Substitutions in a nanobody modelled against a DUF222 protein

The starting design is a nanobody that sets all three CDR loops against a largely helical patch of a DUF222 domain-containing protein from Actinomycetota.

Target: MEAPQHMRALERANLVRLARAELKRAIARGDMEASEVVADCPWETESMTISELLTSQRRWGRTRARKFLMPLSLNENKQLGTLTSRQRRLLATELATRSTSRETLAV

Starting nanobody: EVKLVESGGGLVQPGGSLRLSCAASGRTFRLLSMGWYRQTPGKQRDLVAGINIIGKTKYGDSVKGRFTISRDNTKNTVYLQMNSLKPEDTAVYYCAADTSLLALGGEYEYWGQGTQVTVSS

In silico complex, binder last:
């Protein structure tokens, strides 16, 4: 028999926090790209804000994240799970483009 | 969307060892929880081992201490090292993947075609 529904909700919330913390660490280490999280949007990341994701990247602070989002017309507080298909593709593509350019310049 | 290809199955004597591999493609491997299931004719698939994105593992009771699941994110591959094999381990072994980041068993979304492992004298 599975645990009562309210206990499963608490366990789910803890799993979400753990998964998000690990993803942030992986992004900071360079083991994971922010664009991949946007594109795949695992259910545990649906409640992450765009700001939370962007600022997990090395050398990205709030100012850099806001400047990045301004031309995309995306609210930094919007949750990843609420992105439309168009917004998701736009955000993921722009993040991947920025990452590729940065790697090229850092040779 | 996710393609899983198992390899490494075959015939082995009791007490022997075998290593299964499963190559994954189609989605970001680091974002997949991976697992191995097995099925004998006439029975449901049973969890053998699972590993999630943070490296935590879960094993079926009958294989604890003998089997080890591991993953190599650089090769997009999950492995099952099977030691001290018994005739009871004879089954078709399936690789499975799930988009829940911390899944350890349960219903997985993606499945391979399976590889036969036969443990016989």
């Amino acid at each position: 028999m599975e645990a009562p529904q309210h206990m499963r909700a608490l366990e789910r919330a803890n799993l979400v926090r753990l998964a998000r913390a690990e993803l942030k660490r992986a992004i900071a280490r360079g083991d994971m790209e922010a664009s991949e999280v946007v594109a795949d949007c695992p259910w545990e990341t649906e409640s992450m804000t765009i700001s939370e994701l962007l600022t997990s990247q090395r050398r990205w602070g709030r100012t850099r994240a806001r400047k990045f989002l301004m031309p995309l017309s995306l609210n930094e507080n919007k949750q990843l799970g609420t992105l439309t298909s168009r917004q998701r593709r736009l955000l993921a593509t722009e993040l991947a483009t920025r990452s590729t350019s940065r790697e090229t310049l850092a040779v | 969307e996710v393609k899983l290809v198992e390899s490494g199955g075959g015939l082995v004597q009791p007490g022997g060892s075998l290593r299964l591999s499963c190559a994954a493609s189609g989605r970001t491997f680091r974002l997949l929880s991976m697992g191995w299931y097995r099925q004998t004719p006439g029975k449901q698939r049973d969890l053998v081992a699972g590993i999630n994105i943070i490296g935590k593992t879960k094993y079926g009771d009958s294989v604890k201490g003998r089997f080890t699941i591991s993953r190599d994110n650089t090769k997009n591959t999950v492995y099952l090292q099977m030691n001290s094999l018994k005739p009871e381990d004879t089954a078709v072994y399936y690789c499975a993947a799930d988009t829940s980041l911390l899944a350890l068993g349960g219903e997985y979304e993606y499945w391979g075609q399976g590889t036969q492992v036969t443990v016989s004298s």

Structures and effects on binding are computed, not measured, with each verdict resting on how a structure prediction model rates the interface. Numbering runs sequentially along each chain, without an antibody scheme.

In CDR1, R27, T28, R30 and L31 cover target D31, M32, E36 and D40. In CDR2, I53 and I54 rest on target L23 and E22. In CDR3, S100 hydrogen bonds to target W43, while L101 and L102 together span the target's L15 to L23 helix and its P42 and E44.

What does L32R/I54L do, given that binder L32 has no consistent target contact and I54 touches target E22? The design is inferior by the score, and the starting sequence remains the working design. R32 forms a salt bridge with target D40 and L54 still meets E22, but binder R27 loses its hydrogen bond to the D40 backbone, and I53 leaves target L23. Such losses may outweigh the gains.

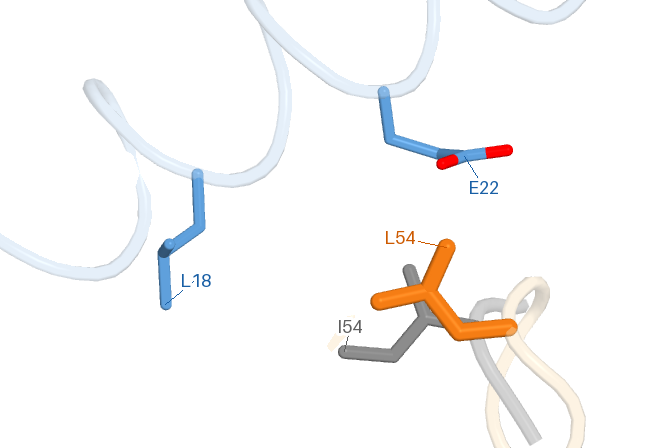
I54L near target L18 and E22, with the old side chain gray, the new one orange and target residues blue. Throughout, dashed lines are the polar contacts of just the one model drawn; the text follows the consensus of the predictions, so the two can differ.

How does L32R fare alone? The calculation disfavors it too. The bridge to target D40 appears again, with the same losses at binder R27 and I53, suggesting that this added charge pair comes at the expense of existing contacts.

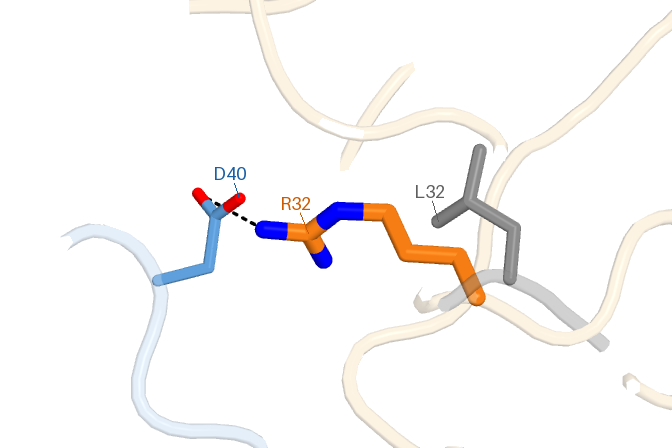
L32R beside target D40.

Binder R30 lies against target D31 and M32, so what follows from R30W? The result is far inferior by the score, and the nanobody cannot be placed reliably. A rigid, neutral ring probably suits this partly acidic spot less well than a flexible, positive arginine.

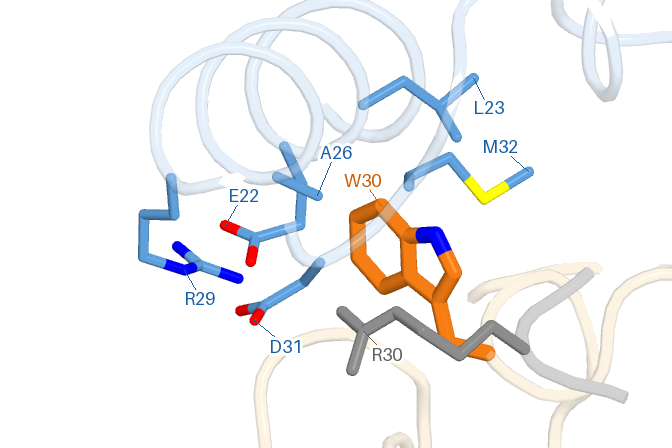
R30W with target E22, R29, D31 and M32.

What about L101N, at a leucine that touches target A19, L23, P42 and E44 and hydrogen bonds to E44 through its backbone? It is strongly disfavored, with no dependable pose. Asparagine is similar in size but polar, so the likely cost is lost hydrophobic packing.

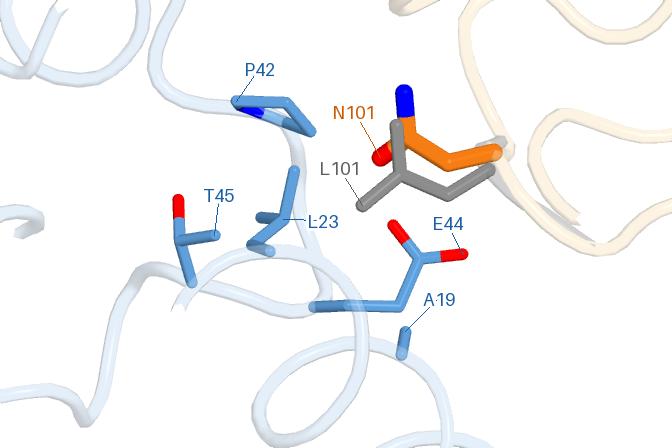
L101N laid onto the earlier pose, near target A19, L23, P42 and E44.

How does K56L/S100I compare, when binder K56 has no regular partner and S100 hydrogen bonds to target W43? It is inferior by the score, and its placement is uncertain. Isoleucine lacks serine's hydroxyl, which may matter, but the two substitutions cannot be separated.

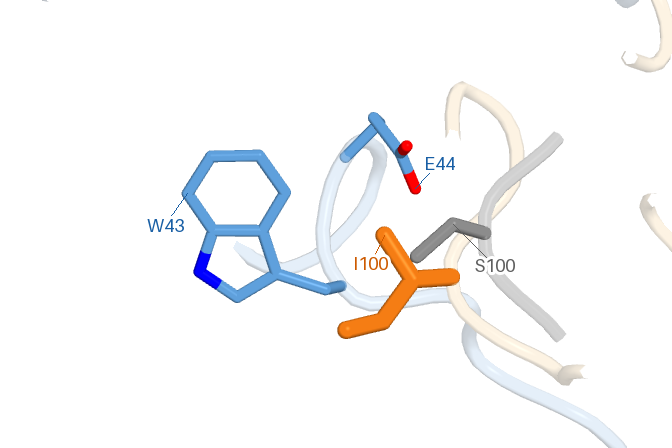
S100I beside target W43 and E44.

Binder L102 rests on target L15, L18 and A19; what does L102Q do? The calculation heavily disfavors it and settles on no clear arrangement. A polar amide is presumably a poor partner for this nonpolar helix face.

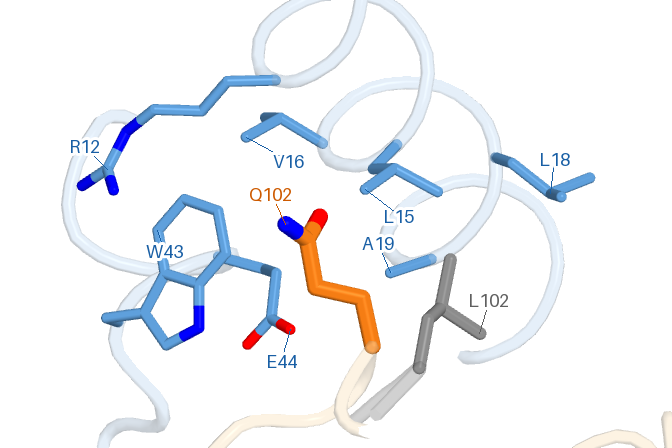
L102Q laid onto the earlier pose, near target L15, L18 and A19.

What is the effect of T99E, where the threonine only grazes target P42 and E44? The design is far inferior by the score. Its contacts cannot be trusted, but repulsion from target D40 and E44 is a plausible cause.

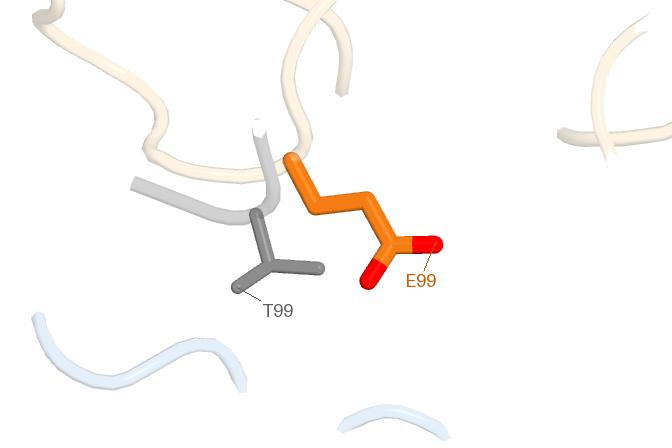
T99E, with no target residue close enough to draw.

What happens with L31G/I54L, when binder L31 touches target M32, E36 and D40, and I54 touches E22? The calculation strongly favors the pair, and it becomes the working design. The nanobody shifts: G31 only brushes target M32, and L54 moves onto L18 and A19. Binder R27 and R30 form salt bridges with target D40 and D31 respectively, and binder T28 moves its hydrogen bond from D40 to E36. Removing bulk may let CDR1 settle while L54 finds nonpolar partners, though neither substitution is tested alone.

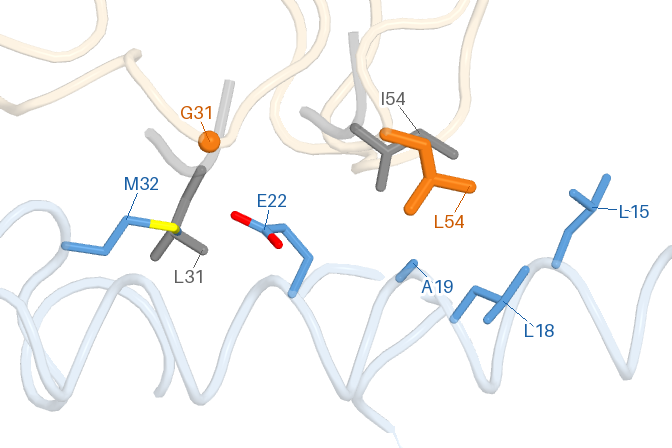
L31G/I54L with the old binder laid onto the new pose, near target L18, A19, E22 and M32.

Binder L102 now touches target L15, V16, A19, W43 and E44, with a backbone hydrogen bond to E44, so how does L102D fare? It is far inferior by the score and yields no credible pose. Aspartate probably gives up hydrophobic contact while bringing a like charge toward E44.

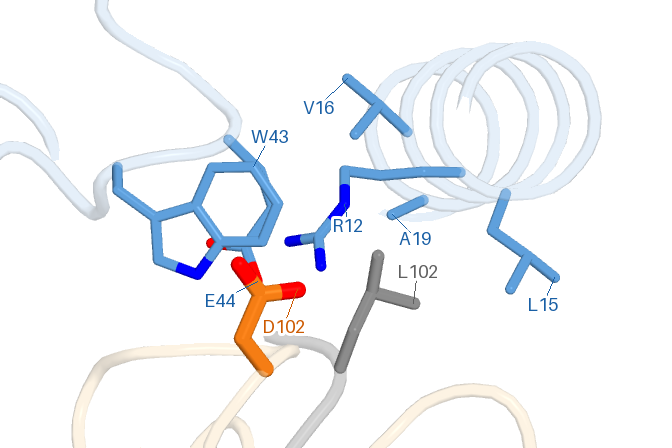
L102D laid onto the earlier pose, near target L15, V16, W43 and E44.

What does R30D do to a position that forms a salt bridge with target D31 and hydrogen bonds to its backbone? The calculation sharply disfavors it, leaving the pose unresolved. Reversing the charge likely turns attraction into repulsion.

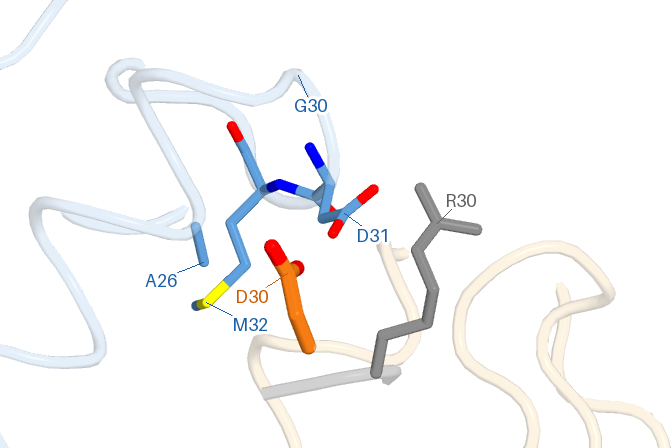
R30D laid onto the earlier pose, near target D31 and M32.

How about I53M/T99R, where binder I53 meets target A19, E22 and L23, and T99 now meets D40? This design is far inferior by the score. The nanobody moves, putting M53 on target P42, while R99 makes a backbone hydrogen bond with W43 and a salt bridge with E46. CDR1 loses its bonds from T28 to target E36 and its salt bridge to D31, which the new contacts apparently cannot offset.

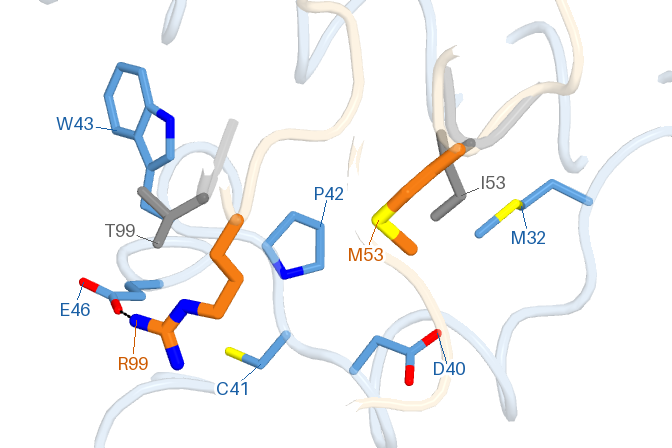
I53M/T99R with the old binder laid onto the new pose, near target D40, P42, W43 and E46.

Binder T28 hydrogen bonds to target E36; what comes of T28S? It is superior by the score and joins L31G/I54L in the working design. S28 keeps that bond, adds a backbone hydrogen bond to E36 and touches target M32. Binder R30 moves its salt bridge from target D31 to E22, although it also nears the positive R29. Dropping a methyl group while keeping the hydroxyl may let the loop fit more closely.

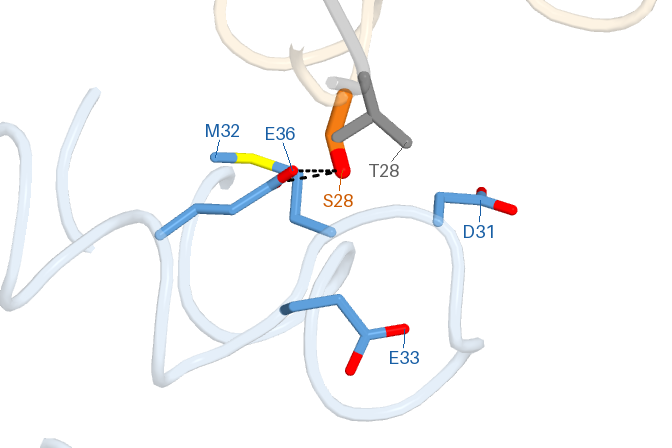
T28S with target D31, M32, E33 and E36.

What does R30S/L102R do, replacing the arginine paired with target E22 and the leucine among L15, V16, A19, W43 and E44? The calculation strongly disfavors it and finds no reliable placement. Losing a salt bridge and putting charge on a hydrophobic patch could each contribute.

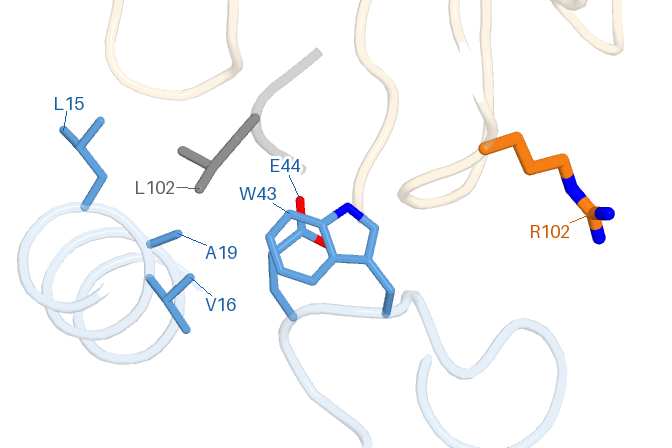
L102R laid onto the earlier pose, near target L15, V16, A19 and W43.

How does F29L/T99N fare, given that binder F29 makes no lasting target contact and T99 lies against target D40? By the score it is far inferior, and its pose is doubtful. F29 may support the shape of CDR1, or asparagine may fit poorly at 99; the contacts do not settle the cause.

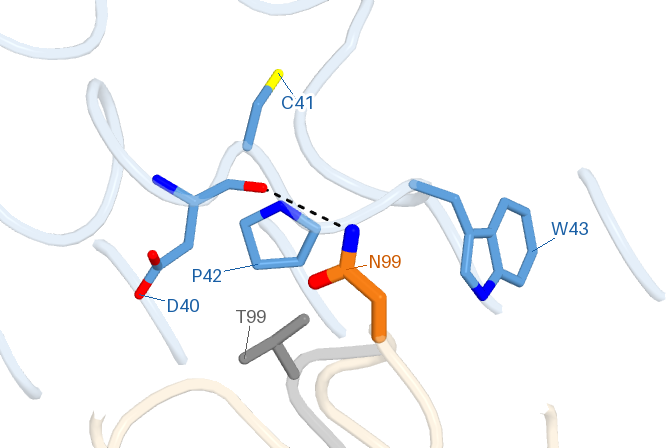
T99N with target D40, C41, P42 and W43.

Binder L54 sits against target L18, so what follows from L54Y? It is heavily disfavored, with no trustworthy contacts to inspect. The larger ring may be hard to accommodate against the helix.

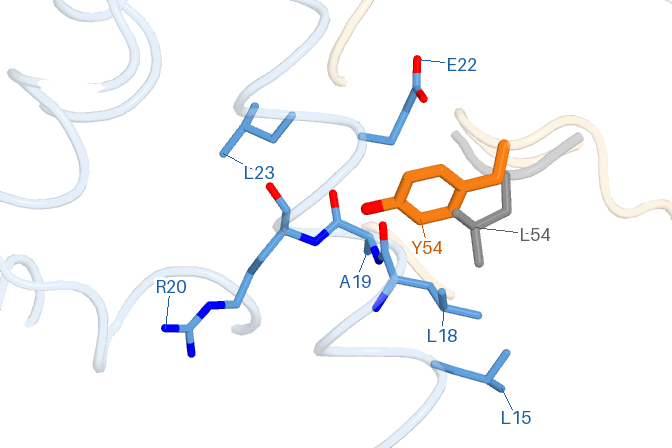
L54Y laid onto the earlier pose, near target L15, L18, A19 and E22.

What about L101K, at the leucine touching target A19, P42 and E44? The design proves far inferior by the score and cannot be positioned with confidence. Lysine could in principle pair with E44, but this result and L101N both suggest that nonpolar packing matters more here.

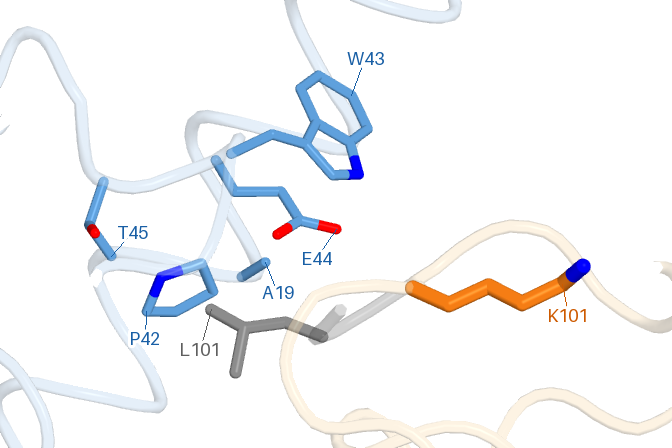
L101K laid onto the earlier pose, near target A19, P42 and E44.

How does L54T affect the position resting on target L18? The calculation strongly disfavors it, and the pose is uncertain. Threonine is shorter and more polar; taken with L54Y, this points to a preference for a medium-sized aliphatic side chain.

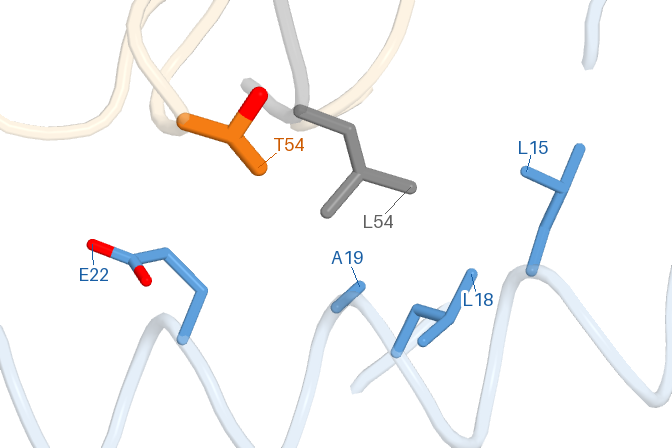
L54T with target L15, L18, A19 and E22.

What results from T99E/L102W, where binder T99 touches target D40 and L102 lies among L15, V16, A19, W43 and E44? It is far inferior by the score, without a dependable pose. T99E alone is already disfavored in the starting design, so charge repulsion may suffice, and any crowding by tryptophan remains conjecture.

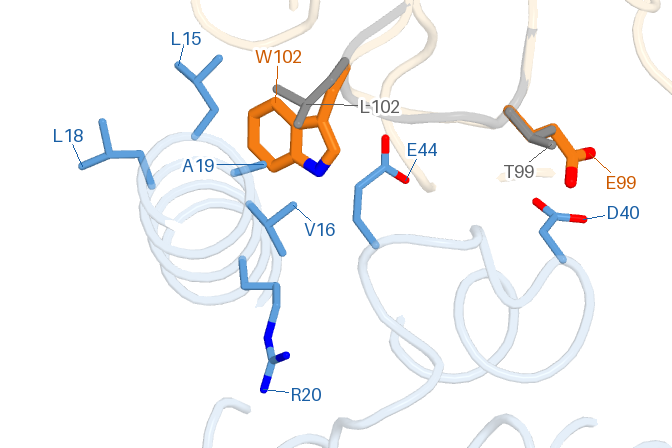
T99E/L102W laid onto the earlier pose, near target L15, V16, A19, D40 and E44.

The best design overall carries T28S/L31G/I54L. It is far superior to the start by the score, and its interface is predicted with confidence.

Final nanobody: EVKLVESGGGLVQPGGSLRLSCAASGRSFRGLSMGWYRQTPGKQRDLVAGINILGKTKYGDSVKGRFTISRDNTKNTVYLQMNSLKPEDTAVYYCAADTSLLALGGEYEYWGQGTQVTVSS

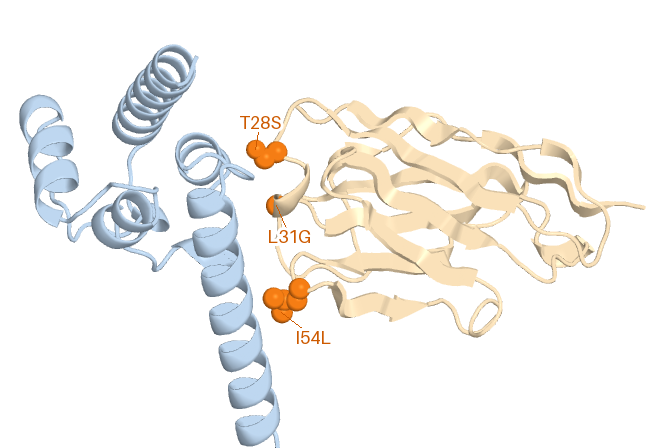
The whole final complex, with the target pale blue, the binder pale orange and side chains that differ from the start as orange spheres.

The predictions favor a binder with an aliphatic center and polar contacts around it. Leucines at binder 101 and 102 cover target L15, V16, A19, P42 and W43, while their backbones hydrogen bond to E44. Binder I53 and L54 extend that cover along the helix, K56 touches target L15, and S100 hydrogen bonds to target W43 and E44. In CDR1, the favored pattern is arginine at 27 and 30 for target D40 and E22, a small hydroxyl side chain at 28 for E36, and glycine at 31, at least when paired with leucine at 54.

The predictions argue against polar or charged side chains at binder 101 and 102, acidic ones at 30 and 99, tryptophan at 30, and tyrosine or threonine at 54. They also disfavor the designs with arginine at 32 or 99, where a new salt bridge arrives together with the loss of established contacts.